# Substitutions in a nanobody designed against ComGF

The target is the competence protein ComGF from Facklamia, and the binder is a nanobody, numbered sequentially along its chain.

Target sequence: MNKNRLENHKWQTKLNEALIYQVVFEDEVAFFQLNEENFLEKAQQNLKPTSLEVSDLLTEHKEQLNFTARYHIEGNHINLIQSIHTAKQYEISFEGPKVTLISADGSEIVLERVKR

Starting nanobody: QVQLVESGGGLVQPGGSLRLSCVDSRSINDNSILNWYRQAPGKERELVAALLIYGFELYADSVKGRFTISRDNAKNTVYLQMRDLKPEDTAVYYCNLADFDGRTRAPWGQGTQVTVSS

In the starting design, CDR3 lies along the target's strands, reaching Leu15, Glu108 and the aromatic group of Tyr21, Phe32 and Phe67. CDR2 rests against helices bearing the target's Leu57 and His61, while CDR1 and the framework meet its stretch from Leu15 to Leu19. All structures and outcomes here come from computation and have not been checked by experiment.

## Step 1: L58D and D101Y

Combining L58D in CDR2 with D101Y in CDR3 sends computed binding sharply down. The binder's Leu58 lay against the target's Lys42, and its Asp101 only grazed the target's Gln82. The variant has no reliably modelled position on the target, and neither substitution can be blamed individually.

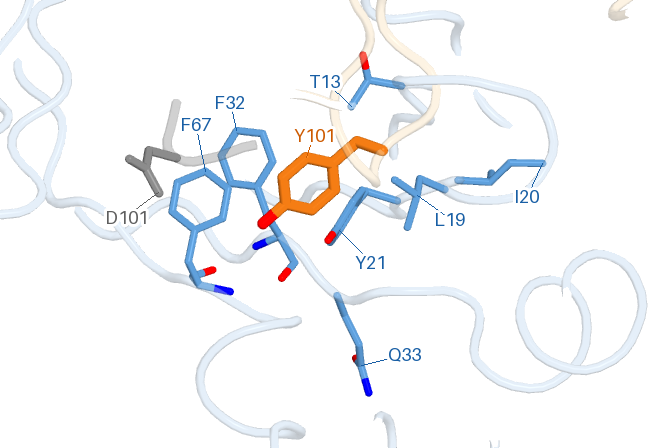
D101Y overlaid on the earlier pose, with the old side chain gray, the new one orange and target residues including Tyr21, Phe32 and Phe67 blue. Throughout, dashed lines are the polar contacts of just the one model drawn; only those that persist from model to model count as bonds in the text.

## Step 2: R105K

R105K, in CDR3, comes out far behind in the prediction. Arg105 leans on the target's Leu15 and forms a backbone-to-backbone hydrogen bond with its Glu108. Lysine keeps the charge and could offer the same backbone bond, yet no convincing complex emerges, suggesting that arginine's shape matters.

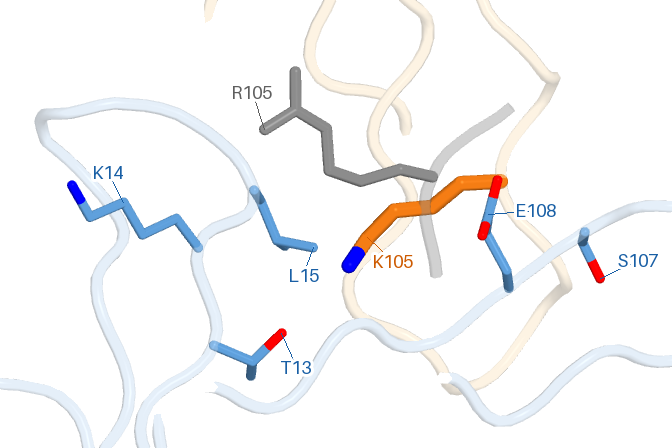
R105K overlaid on the earlier pose, near the target's Leu15 and Glu108.

## Step 3: R105H

R105H is expected to reduce affinity greatly, and the binder's placement becomes uncertain. Histidine is shorter than arginine and mostly neutral, so it may be unable to cover the target's Leu15 in the same way.

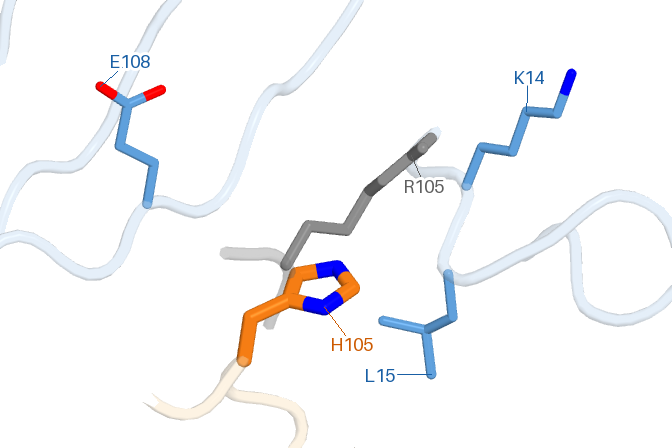
R105H with the target's Lys14, Leu15 and Glu108.

## Step 4: Y59L

With Y59L in CDR2, computed binding falls steeply. Tyr59 only brushes the target's Gln45, so its contacts do not explain why the variant lacks a dependable pose. The ring may support the nanobody's own structure.

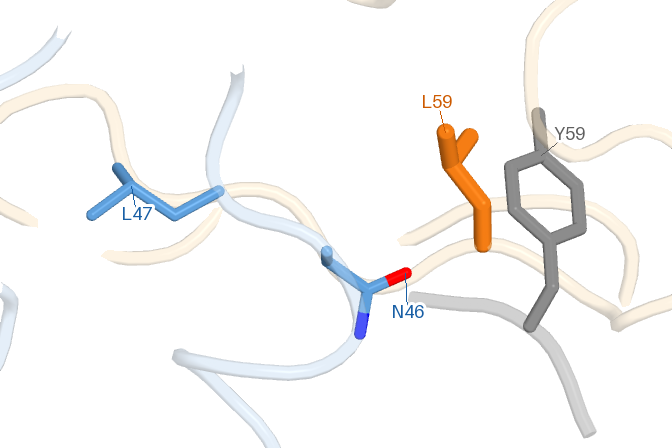
Y59L with the target's Asn46 and Leu47.

## Step 5: Y54S

Y54S, also in CDR2, lands far behind the running best in the prediction. Tyr54 rests on the target's Leu57 and His61 and hydrogen-bonds to the latter. Serine keeps a hydroxyl but probably lacks the reach and surface to engage this helix, and the model finds no clear way to dock it.

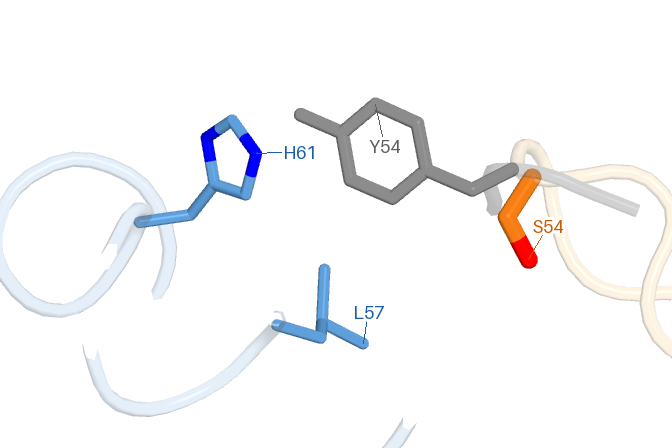
Y54S overlaid on the earlier pose, beside the target's Leu57 and His61.

## Step 6: R103M

R103M, in CDR3, is expected to enhance affinity and becomes the running best. Arg103 sat among the target's Leu15, Tyr21, Phe32 and Phe67, hydrogen-bonding to Tyr21 and the backbone of Gln64 and Leu65. Methionine gives up those bonds but keeps the nonpolar contacts. The likely lesson is that hydrogen bonds do not repay the cost of taking a charge out of water into such greasy surroundings.

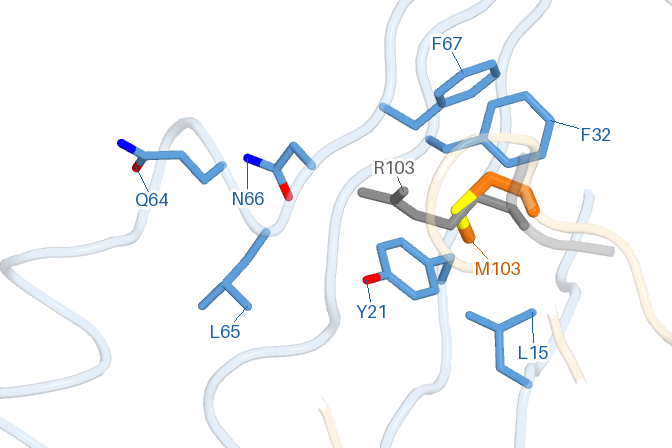
R103M among the target's Leu15, Tyr21, Phe32 and Phe67.

## Step 7: I33M and R105K

Pairing I33M in CDR1 with R105K lowers computed binding drastically. The binder's Ile33 touched the target's Leu19, and its Arg105 met Leu15 and Glu108, but the variant cannot be placed with confidence. R105K alone had a similar effect earlier, so this says little about methionine at 33.

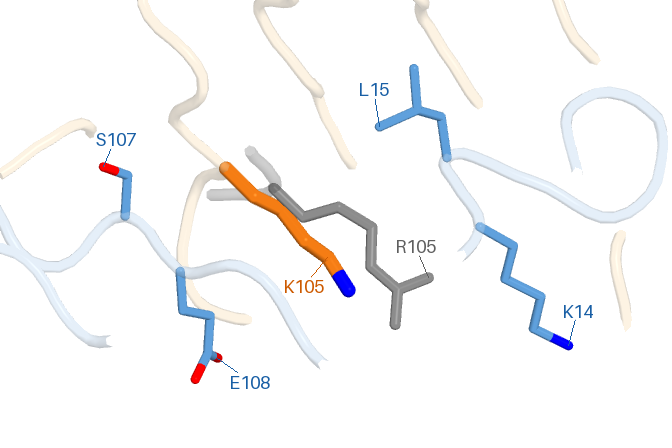
R105K overlaid on the earlier pose, near the target's Leu15, Ser107 and Glu108.

## Step 8: Y54H

Y54H is expected to reduce affinity severely. Histidine touches the target's Gln64 in place of tyrosine's contacts with Leu57 and His61. Elsewhere, the binder's Phe100 leaves the target's Gln64 and its Thr104 leaves Tyr90, although its Val2 picks up Asp105. Taken with the serine result, this suggests that position 54 needs tyrosine's large ring and long reach.

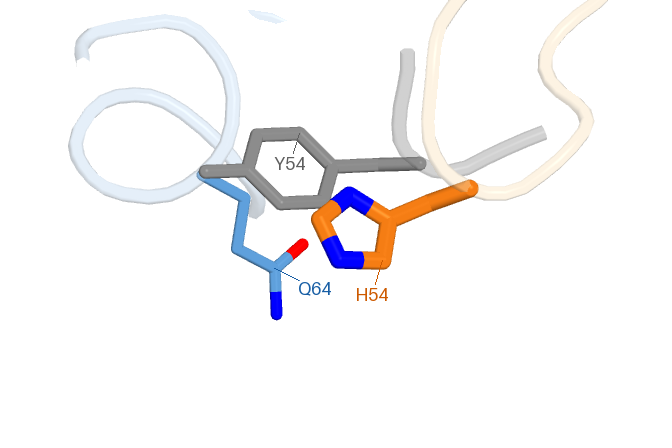
Y54H beside the target's Gln64, with the old binder overlaid on the new pose.

## Step 9: S32N and F100L

S32N in CDR1 and F100L in CDR3 together come out ahead in the prediction, and both are carried forward. Neither residue at 32 makes a lasting target contact. Leu100 keeps phenylalanine's contacts with the target's Leu15 and Leu65 while dropping Gln64. The binder's Val2, Leu52 and Ile53 also gain contacts with the target's Asp105, Phe39 and Leu57, respectively. A smaller side chain at 100 may let the surfaces settle closer, but the credit cannot be divided between the substitutions.

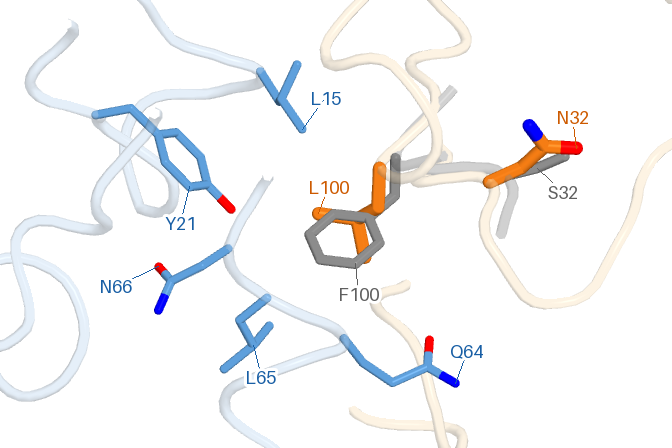
F100L and S32N, with target residues including Leu15, Gln64 and Leu65.

## Step 10: R105N

Computed binding drops a long way with R105N, which yields no trustworthy pose. Like lysine and histidine, asparagine could in principle keep the backbone bond to the target's Glu108. Arginine's long stem and flat tip may be what cover the target's Leu15 and steady that pairing.

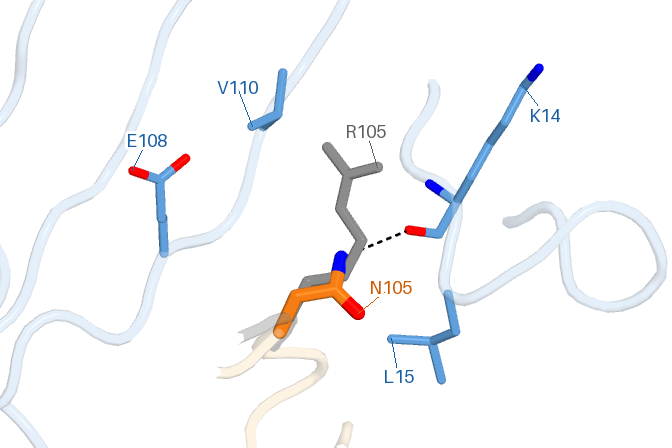
R105N with the target's Lys14, Leu15, Glu108 and Val110.

## Step 11: I33T

I33T puts the design far behind in the prediction, with its docking unresolved. Threonine is branched like isoleucine but smaller and polar, so it probably makes a poor partner for the target's nonpolar Leu19.

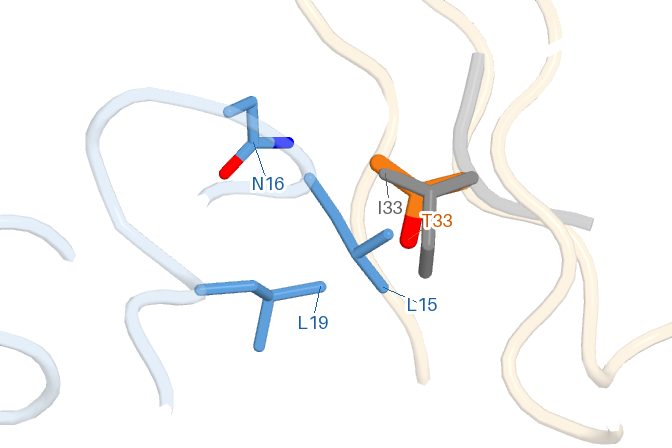
I33T with the target's Leu15, Asn16 and Leu19.

## Step 12: G102T

Computed binding goes up with G102T in CDR3, making this the running best. Like glycine, threonine only skims the target's Phe67, Tyr90 and Ile109. The binder's Ile53 and Tyr54 even lose contacts with the target's Leu57 and Leu52, and its Glu57 loses a salt bridge to Lys48. Contacts therefore do not explain the gain, though replacing flexible glycine may stiffen the loop.

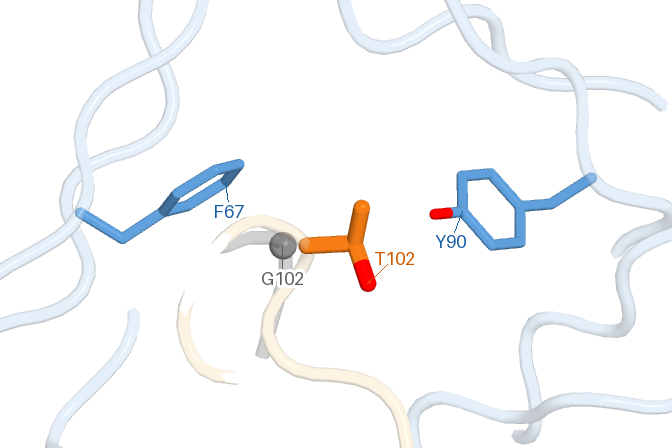
G102T near the target's Phe67 and Tyr90.

## Step 13: T102L and T104R

T102L and T104R, both in CDR3, are together expected to reduce affinity by a wide margin. Leu102 reaches the target's Leu80 and Gln82, and the binder's Met103 gains Thr13, while its Val2 loses Asp105. Thr104 nestled against the target's Tyr90, Ser107, Glu108 and Ile109, but arginine retains only Ser107 and approaches the positively charged Lys88. Lost packing and repulsion are plausible causes, although neither substitution is tested alone.

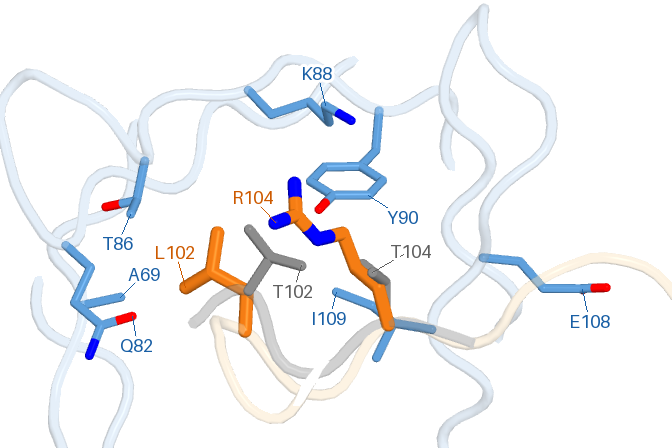
T104R and T102L, with target residues including Gln82, Lys88, Tyr90 and Ile109.

## Step 14: D101G and P107R

With D101G and P107R in CDR3, computed binding goes down heavily. Gly101 still grazes the target's Gln82 but no longer Phe67, and Arg107 touches its Gly106 as proline did. However, the pose moves: the binder's Tyr54 loses a hydrogen bond to the target's Gln64, and its Arg105 parts from Leu15. Adding a glycine while removing a proline could loosen the loop, though their separate effects are unknown.

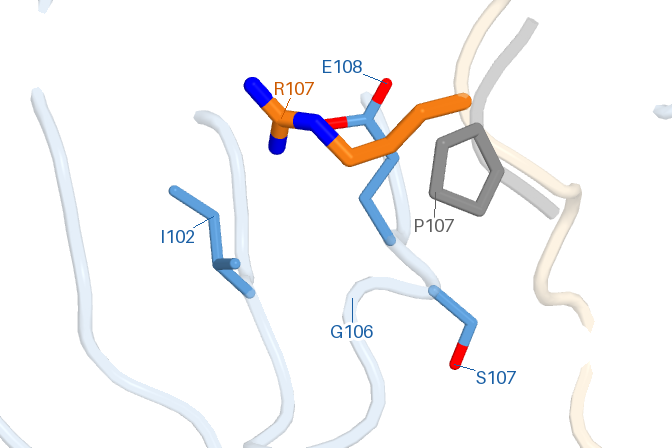
P107R near the target's Gly106, Ser107 and Glu108.

## Step 15: I33L

I33L comes out behind in the prediction, though less dramatically than I33T. Leucine keeps the contact with the target's Leu19 and adds Leu15, so more contacts need not mean a better fit. This position seems to favor both isoleucine's nonpolar bulk and its particular branching.

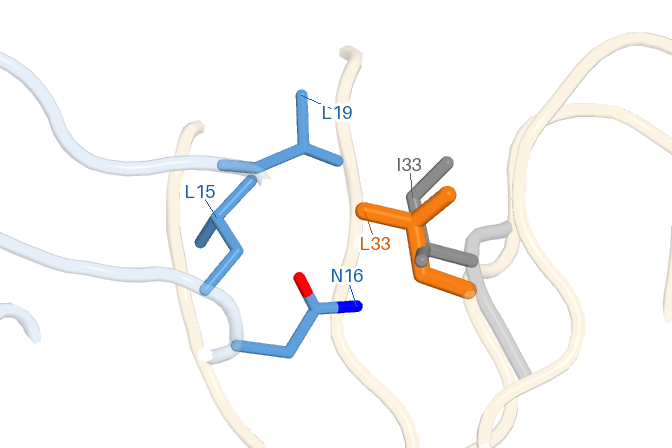
I33L with the target's Leu15, Asn16 and Leu19.

## Step 16: L58I

L58I, in CDR2, leaves computed binding essentially unchanged and is not kept. Leu58 now rests on the target's Ala43 and Asn46, whereas isoleucine touches only Asn46. This spot appears to tolerate either shape.

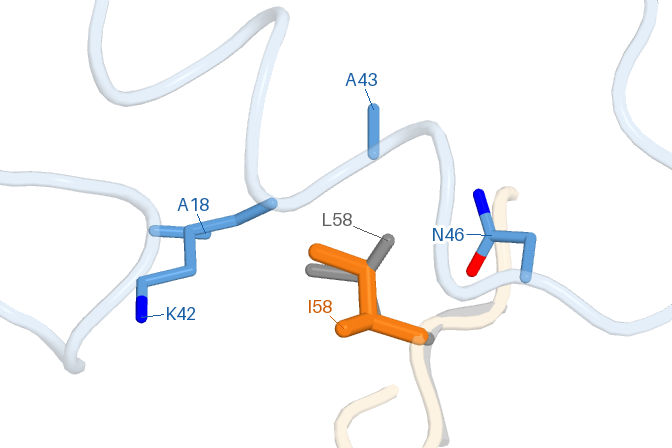
L58I with the target's Lys42, Ala43 and Asn46.

## The final design

The overall best is the design from step 12, carrying S32N, F100L, G102T and R103M. It comes out far ahead of the start in the prediction, and its interface is modelled with confidence.

Final nanobody: QVQLVESGGGLVQPGGSLRLSCVDSRSINDNNILNWYRQAPGKERELVAALLIYGFELYADSVKGRFTISRDNAKNTVYLQMRDLKPEDTAVYYCNLADLDTMTRAPWGQGTQVTVSS

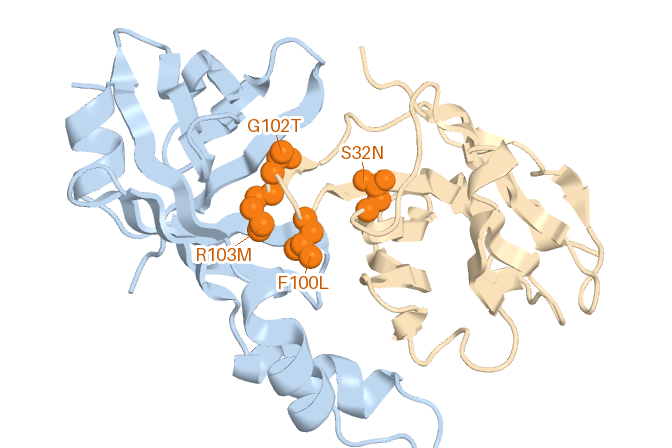
The final complex, with the target pale blue, the binder pale orange and side chains that differ from the start as orange spheres.

## What this target wants from a binder

The predictions favor a nonpolar core supplied by CDR3. Methionine suits binder position 103, among the target's Leu15, Tyr21, Phe32 and Phe67, and leucine at 100 fits against Leu65, though it was tested only alongside S32N. Threonine is preferred to glycine at 102.

Around this core, the predictions favor keeping the binder's Arg105 by the target's Leu15 and Glu108, its Tyr54 by His61 and Gln64, and its Ile33 by Leu19. Tyr59 is worth retaining despite little contact, while position 58 accepts leucine or isoleucine. The binder's Asn35 and Tyr37 supply hydrogen bonds to the target's Asn16 and Glu17 in both the starting and final models, but were never varied.

The models disfavor arginine at 103, smaller side chains at 54, and even conservative replacements at 33 and 105. More tentatively, since the evidence comes from paired substitutions, they argue against a positive charge near the target's Lys88 and against changes that loosen CDR3.